Shaping a minibinder for a metallo-beta-lactamase domain protein

How does a small protein grip a surface where oily side chains, charged groups and exposed backbone lie side by side? Burying the oily parts is favorable, but each polar group stripped of water needs a new partner. A loop-rich site on a Bacteroidota metallo-beta-lactamase domain-containing protein poses this problem for our 94-residue minibinder.

Target sequence: MIKVEKFVVNPLGENSYILYDETGDCIFIDPGFYYEEEHQEIKDYVRENNLTPVKITNTHCHFDHIMGVEFVRNEFKIPFYAHAADVFWVEKAVAQGQMFGFEMNEVAPADAFLLEHEFVEFGNSRLQIIHVPGHSPGHVVFYGEKDKILIAGDVLFYGSIGRTDLPGGNYETLISNIKNKLFVLPDDTTVFCGHGPETKIGFEKRTNPFLI

Starting binder: MKIIRLSTLEELVEFLEENGISISPKPSFPNLVQLRAGDEMKIVPLEPDDEIAVKFNVQKDENGDMVIRFVEREGKLRMTITLKTDGEIEVELE

Predicted complex (target, then binder):
């Protein structure tokens, strides 16, 4: 069974995740750890829970979701995976931060690319990779069918959806992908978002003001 | 439907506050909006007040204009703000 641990971090309230199972192997999703105390918290969490980090895998590469990639990559000596269509956001991380008034360090290129219909594997667990562009062109979500979980990044929020005004965004594409790729998942699927509280597919399908 | 045209960021911020949309003390990336009027630009975190129970989303349309749509909890469109590339601000009220 996959354990999902959420950390609300950086000045933008980004949800970073550690996922692990009974083996103690873990992955990082969207590490936005920014402040030194956030870095220390992660080091302590991994040690205190006897976790073995194996990879970083991102839903997308906007600056607030990659603020912690270099820290995690170097601390735990693990590779960074992202979808190839968001490579330009990794390259533009510093510029994007500056645009919104936040400093950050450069992020080295992804070590490998996420491919749709493949799996992210760790321990005895796996997550399906689903390409869901609209918020960013390389946005993926991670679906755990057995555990009934979806790590959705900034595609779907509690009562809202991702913005589509940034380069590579597209509103109609996002709406279509949510309806055709996410709303077809079981209604009791728990959605872990890139910002804010978790939600459920069935709840958002019934009530989301941008989708009903 | 009522259409209002604004010409400055000060006018837009005042309009938003009069309509229950304040500048939030706690930014998050989804609520950070680039408000533009002519040559002026200001990035502000927006927060609809709890009484309204309104959500908003930011998109860019085919003309490159920034479009901010404010919807009520039941999906009814409340207002649309268009920040045009030429610097004009248009507000459509439902």
């Amino acid at each position: 069974m996959i354990k999902v641990e959420k950390f609300v971090v950086n000045p933008l309230g980004e949800n970073s995740y550690i996922l692990y199972d009974e083996t103690g192997d873990c992955i990082f999703i969207d590490p936005g750890f920014y402040y030194e105390e956030e870095h220390q918290e992660i080091k302590d969490y991994v040690r205190e829970n006897n976790l073995t980090p194996v990879k970083i895998t991102n839903t997308h590469c906007h600056f607030d979701h990659i603020m912690g990639v270099e820290f995690v990559r170097n601390e735990f000596k693990i590779p960074f995976y992202a979808h190839a269509a968001d490579v330009f956001w990794v390259e533009k991380a510093v510029a994007q931060g500056q645009m919104f008034g936040f400093e950050m360090n450069e992020v080295a290129p992804a070590d490998a690319f996420l491919l749709e219909h493949e799996f992210v594997e760790f321990g005895n667990s796996r997550l399906q990779i689903i390409h869901v562009p609209g918020h960013s062109p390389g946005h993926v979500v991670f679906y755990g069918e057995k555990d009934k979980i979806l790590i959705a990044g900034d595609v779907l929020f509690y009562g809202s959806i991702g913005r589509t005004d940034l380069p590579g965004g597209n509103y109609e594409t996002l709406i279509s992908n949510i309806k055709n790729k996410l709303f077809v998942l079981p209604d009791d699927t728990t959605v872990f978002c890139g910002h804010g509280p978790e939600t459920k597919i069935g709840f958002e399908k019934r009530t989301n003001p941008f989708l009903i | 439907m009522k259409i209002i045209r604004l010409s400055t960021l000060e006018e837009l911020v005042e309009f938003l506050e009069e309509n229950g949309i304040s500048i939030s003390p706690k930014p998050s990336f989804p609520n950070l909006v680039q408000l533009r009027a002519g040559d002026e630009m200001k990035i502000v975190p927006l927060e609809p007040d709890d009484e309204i129970a309104v959500k908003f989303n930011v998109q860019k349309d085919e003309n490159g204009d920034m479009v901010i749509r404010f919807v009520e909890r039941e999906g009814k469109l409340r207002m649309t703000i268009t920040l045009k590339t030429d610097g004009e601000i248009e507000v459509e009220l439902e």

All structures and binding effects here are computed predictions, not experimental measurements. Each variant is made from the best design so far, called the parent, and compared with it. Substitutions are always in the binder, and the residues they contact belong to the target.

Lys55, on strand 5, rests against the target's Phe210. Is predicted binding weaker or stronger with Lys55 to Arg?

Prediction: Stronger, and this variant becomes the parent. Arg55 keeps Phe210, lies against Gly159 and hydrogen-bonds to the backbone of Tyr158 and Gly159. Its branched tip offers several hydrogen-bond donors, which probably suits this loop.

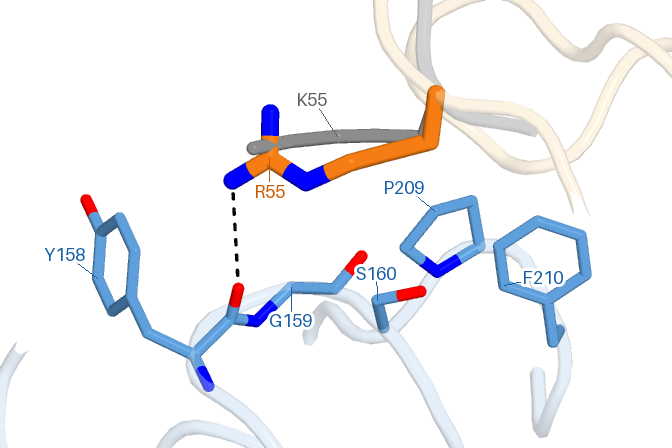
Lys55 to Arg near the target's Tyr158, Gly159 and Phe210, with the old side chain gray, the new one orange and target residues blue. These views use one predicted model apiece and draw its polar contacts as dashes; a bond that most other predictions lack is treated as absent in the text.

Along the same strand, Phe56 grazes the target's Ser160 and Phe210, while Lys60 leans on Asp165. Do Phe56 to Asn and Lys60 to Tyr strengthen or weaken the modelled complex?

Prediction: They weaken it greatly, leaving no reliable placement for the binder. Asparagine is a poor strand former, but either substitution could be responsible.

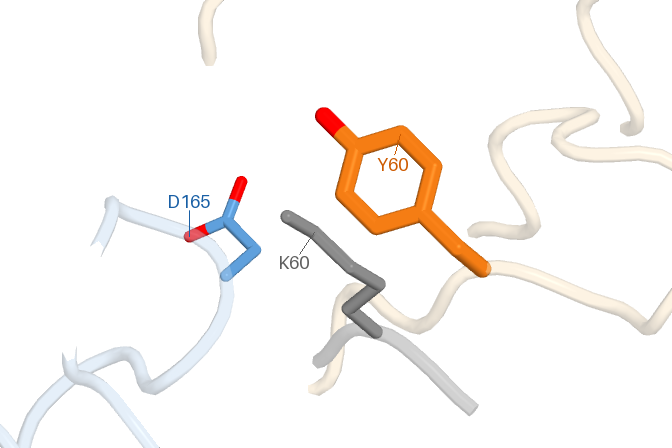
Lys60 to Tyr beside the target's Asp165.

Gln59, also on strand 5, meets the target's Tyr171, and loop residue Gly75 brushes Pro209 and Ile212. With Gln59 to Asp and Gly75 to Ser, should we expect improvement?

Prediction: No, expect a steep decline, with the docking uncertain. Aspartate might be repelled by the target's nearby Asp165, or the binder's loop might need glycine's flexibility.

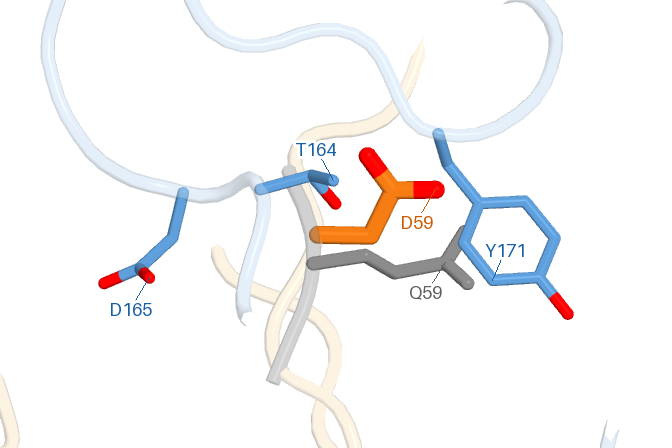
Gln59 to Asp, overlaid on the parent's pose, with target residues Thr164, Asp165 and Tyr171.

Loop residue Ser28 just reaches the target's Leu12. What does Ser28 to Met do to predicted binding?

Prediction: It weakens binding. Met28 only skims Leu12, Gly13 and His195, so the larger, oily side chain seems to find nowhere to bury itself.

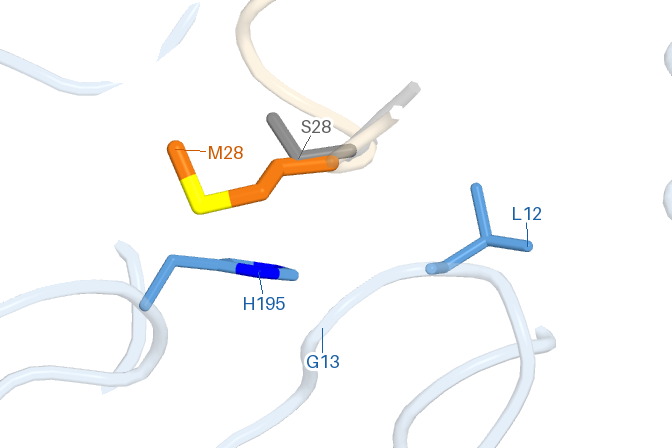
Ser28 to Met near the target's Leu12, Gly13 and His195.

Leu32, on strand 3, presses against the target's Phe100, and its backbone hydrogen-bonds to Arg163. Would Leu32 to Lys, with Ser28 to Glu beside Leu12, be expected to bind less well than the parent?

Prediction: Yes, far less well, and no dependable arrangement emerges. Placing a charge against Phe100 is plausibly costly, though Glu28 may contribute.

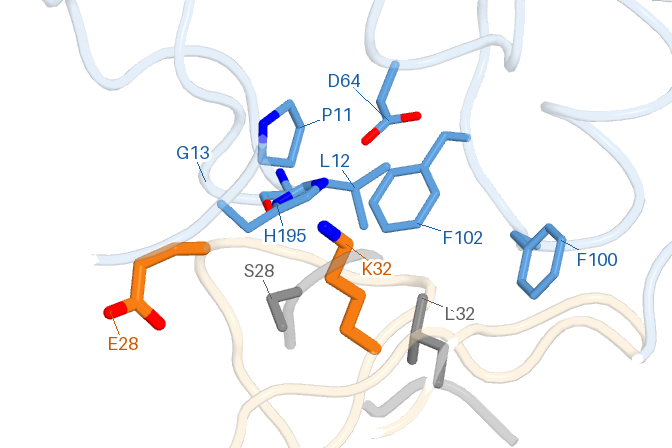
Leu32 to Lys and Ser28 to Glu, overlaid on the parent's pose, near target residues Leu12 and Phe100.

Loop residue Phe29 nestles among the target's Leu12, Phe63, Asp64, Phe100, Arg163 and Leu166, with a hydrogen bond from its backbone to Arg163. Is the modelled interaction weaker or stronger with Phe29 to Ile?

Prediction: Much weaker, and the binder's position becomes unclear. Hydrophobicity alone appears insufficient: isoleucine is shorter and branches next to the backbone, so it may fit this pocket poorly.

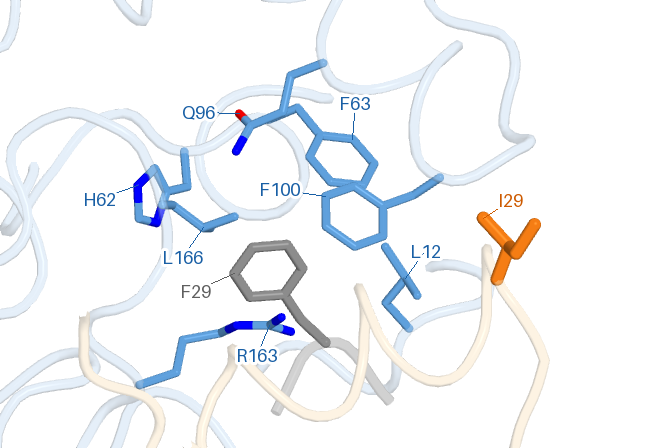
Phe29 to Ile, overlaid on the parent's pose, among target residues Leu12, Phe63 and Phe100.

Return to Phe56, near the target's Ser160 and Phe210, and Lys60, against Asp165. Do Phe56 to Thr and Lys60 to Arg strengthen or weaken the predicted complex?

Prediction: They weaken it sharply. Thr56 keeps the light contacts, Arg60 adds a hydrogen bond to Asp165's backbone, and the binder's Gln34 gains one to Met99's backbone. However, Phe29 stops packing against Arg163, and the binder's Asn57 loses both its hydrogen bond and its packing with Ile161. The new bonds apparently cannot repay these losses.

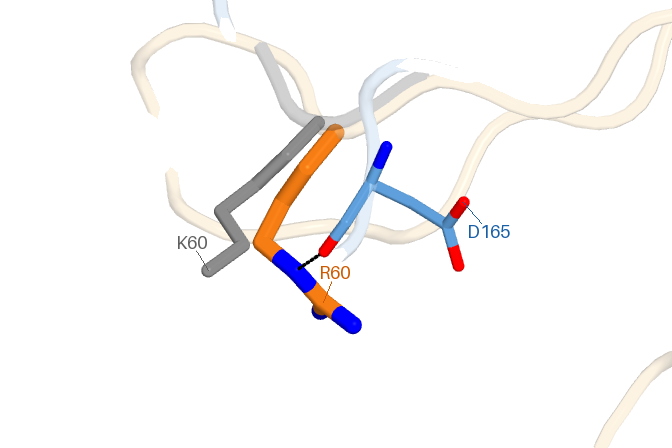
Lys60 to Arg beside the target's Asp165.

Asn57, on strand 5, hydrogen-bonds to the target's backbone at Ile161 and Gly162 and sits against Ile161 and Phe210. Gln59 touches Tyr171. Should we expect improvement from Asn57 to Gln with Gln59 to Met?

Prediction: No, expect a large decline and no trustworthy geometry. Glutamine's extra carbon may carry the amide past its partners, although Met59's effect cannot be separated out.

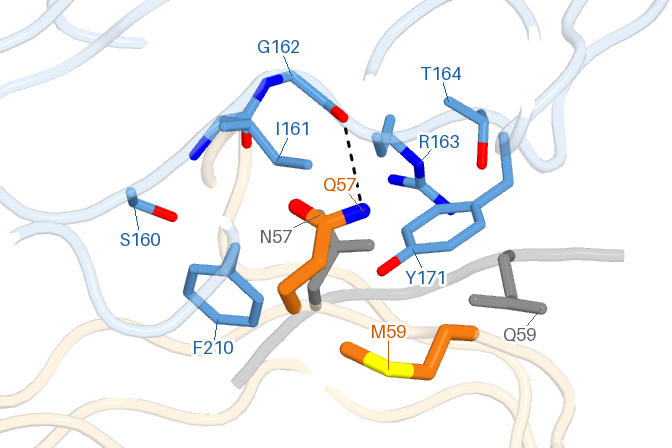
Asn57 to Gln and Gln59 to Met near the target's Ile161, Gly162 and Tyr171.

Next to Asn57 and its hydrogen bonds, Val58 pairs backbone to backbone with the target's Thr164 and contacts Asp165. What do Asn57 to Phe and Val58 to Tyr do to computed binding?

Prediction: They weaken it severely, and the complex is poorly defined. Phenylalanine cannot replace the amide's hydrogen bonds, and the two rings may crowd the target's loop.

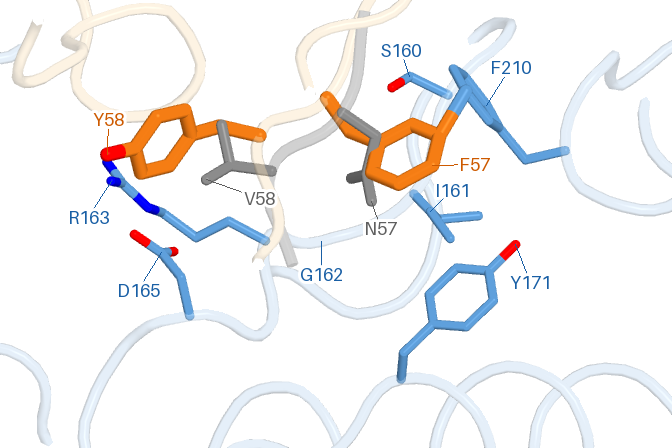
Asn57 to Phe and Val58 to Tyr near the target's Ile161, Gly162 and Asp165.

Phe29 occupies the pocket by the target's Phe63 and Phe100, while Leu83, on strand 7, makes no lasting target contact. Would a variant with Phe29 to Pro and Leu83 to Gln be predicted to bind less well?

Prediction: Yes, much less well, with no settled binding mode. Proline may underfill the pocket, and glutamine could disturb the binder's own fold.

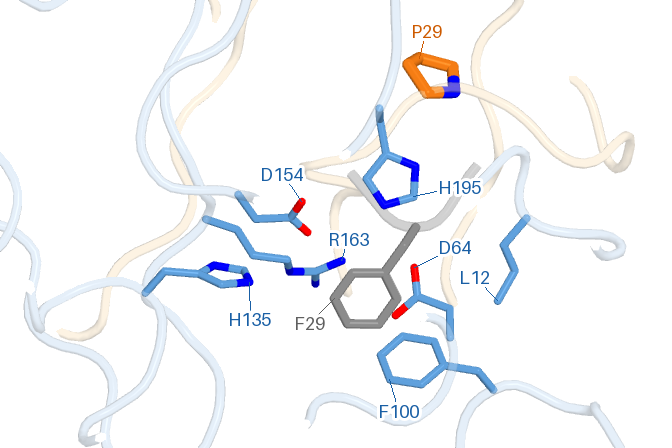
Phe29 to Pro, overlaid on the parent's pose, near target residues Leu12, Phe100 and Arg163.

Phe56 still grazes the target's Ser160 and Phe210, and Lys60 still leans on Asp165. Is predicted binding weaker or stronger with Phe56 to Met and Lys60 to Ser?

Prediction: Stronger, and both substitutions join Arg55 in the parent. Met56 keeps the same faint contacts, and Ser60 only brushes Thr164 and Asp165, so contacts do not explain the gain. Comparison with the earlier pairs suggests that a hydrophobic residue at 56, a small one at 60, or both may matter.

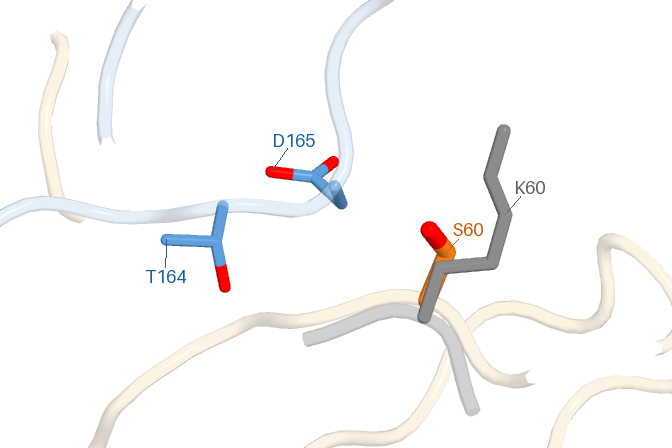
Lys60 to Ser beside the target's Thr164 and Asp165.

Asn57 bonds to the target's Ile161 and Gly162, while Glu72, on strand 6, skims Pro209. Do Asn57 to Ser and Glu72 to Asn strengthen or weaken the computed complex?

Prediction: They weaken it greatly, and the binder cannot be placed with assurance. Serine may be too short to reproduce asparagine's bonds, though Asn72 could share the blame.

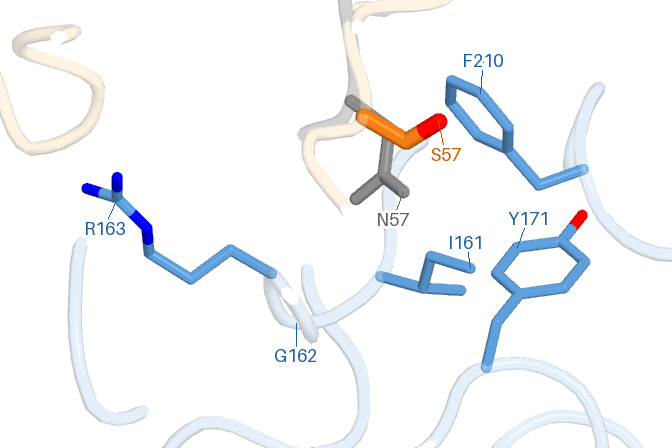
Asn57 to Ser, overlaid on the parent's pose, near target residues Ile161 and Gly162.

Glu72 and loop residue Glu74 lightly touch the target's Pro209 and Ile212, respectively. If we introduce Glu72 to Leu and Glu74 to Leu, should we expect improvement?

Prediction: No, expect a major decline, with the docking unresolved. Such slight contacts do not account for this. Perhaps the binder needs a polar surface here.

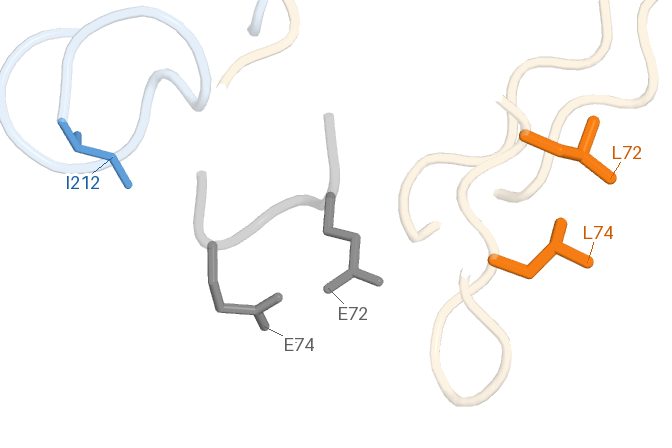
Glu72 to Leu and Glu74 to Leu, overlaid on the parent's pose, with target residue Ile212.

Val58 lies along the target's Thr164 and Asp165, and Glu74 just reaches Ile212. What do Val58 to Arg and Glu74 to Gln do to modelled binding?

Prediction: They weaken it drastically. No credible arrangement remains, so nothing supports a salt bridge from Arg58 to Asp165. Losing strand-favoring valine may loosen the backbone pairing, but Gln74 is not tested separately.

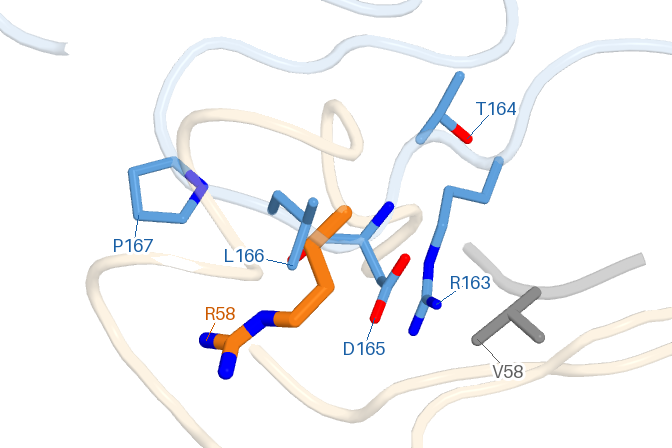
Val58 to Arg, overlaid on the parent's pose, near target residues Arg163, Thr164 and Asp165.

In this parent, Ser28 brushes the target's Leu12 and His195, while Phe29 fills its pocket and shares a backbone hydrogen bond with Leu12. Would Ser28 to Lys with Phe29 to Tyr be expected to bind less well?

Prediction: Yes, far less well. Tyr29 lies outside the pocket against Val8, Leu12 and Gly13, Lys28 grazes Pro11, and the binder's Pro30 loses Phe157 and His195. The pocket may lack room for the hydroxyl, or lysine may displace the loop.

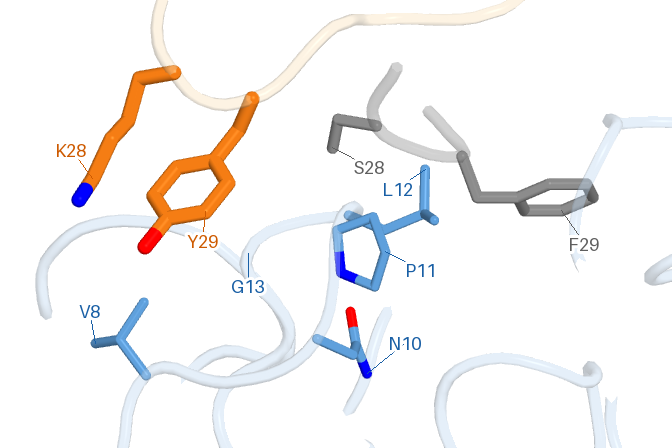
Phe29 to Tyr and Ser28 to Lys, with the parent overlaid on the variant's pose, near target residues Val8, Pro11, Leu12 and Gly13.

Phe29 sits in the same pocket, and loop residue Glu94, at the binder's end, has no persistent target contact. Is predicted binding weaker or stronger with Phe29 to Met and Glu94 to Ser?

Prediction: Stronger, and both are kept. Met29 contacts Leu12, Phe63, Asp64 and Phe100, and its backbone still bonds to Arg163. It gives up the Leu12 hydrogen bond and the packing with Arg163 and Leu166. A flexible, unbranched chain may fit more comfortably, although Ser94, still without steady contact, could help indirectly.

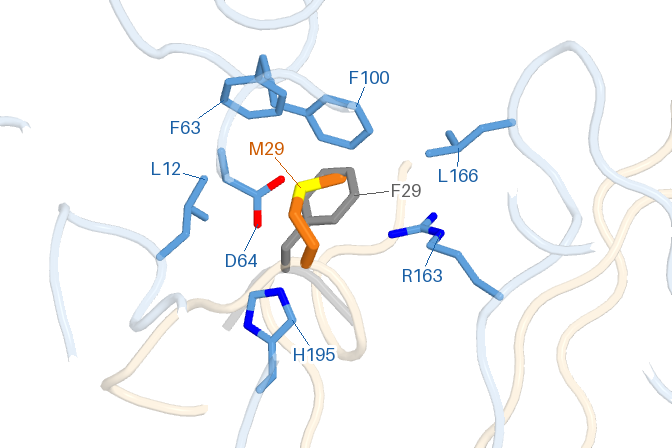
Phe29 to Met among the target's Leu12, Phe63, Asp64 and Phe100.

This variant is the best overall, combining Phe29 to Met, Lys55 to Arg, Phe56 to Met, Lys60 to Ser and Glu94 to Ser. It is predicted to bind far better than the starting design, with a confidently modelled interface.

Final binder: MKIIRLSTLEELVEFLEENGISISPKPSMPNLVQLRAGDEMKIVPLEPDDEIAVRMNVQSDENGDMVIRFVEREGKLRMTITLKTDGEIEVELS

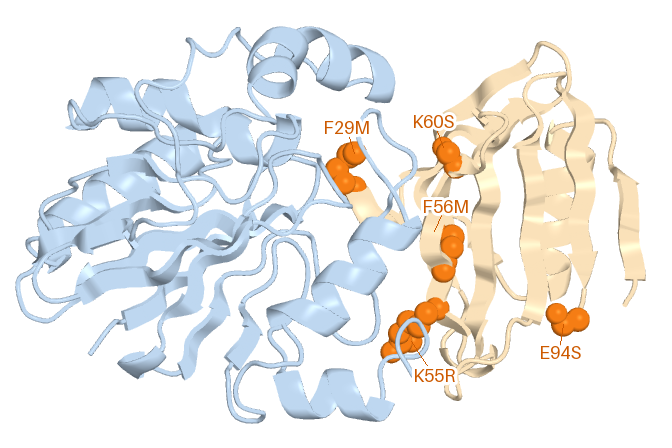
The final complex, with the target pale blue, the binder pale orange and side chains that differ from the start as orange spheres.

What does this target want? The predictions favor two anchoring regions. One is mostly hydrophobic: methionine or phenylalanine at binder position 29 fills the pocket, Pro30 covers the target's Phe157 and His195, and Leu32 and Ile43 meet its Phe100.

The other is strand 5, which hydrogen-bonds to the target's backbone. In the final model, Arg55 bonds to Gly159, Asn57 to Ile161 and Gly162, Val58 through its own backbone to Thr164, and Ser60 to Asp165. Around these bonds, the binder's Gln59 and Arg69 engage Tyr171, and Val71 rests on Pro209 and Phe210. The favored strand has a long hydrogen-bond donor at 55, a hydrophobic residue at 56, a short amide at 57 and compact residues at 58 and 60.

The predictions disfavor isoleucine at 29 and methionine at 28. More tentatively, because these substitutions come in pairs, they also disfavor proline or tyrosine at 29, a charge at 32, polar residues at 56, replacing Asn57, Val58 or Gln59, and leucines at 72 and 74.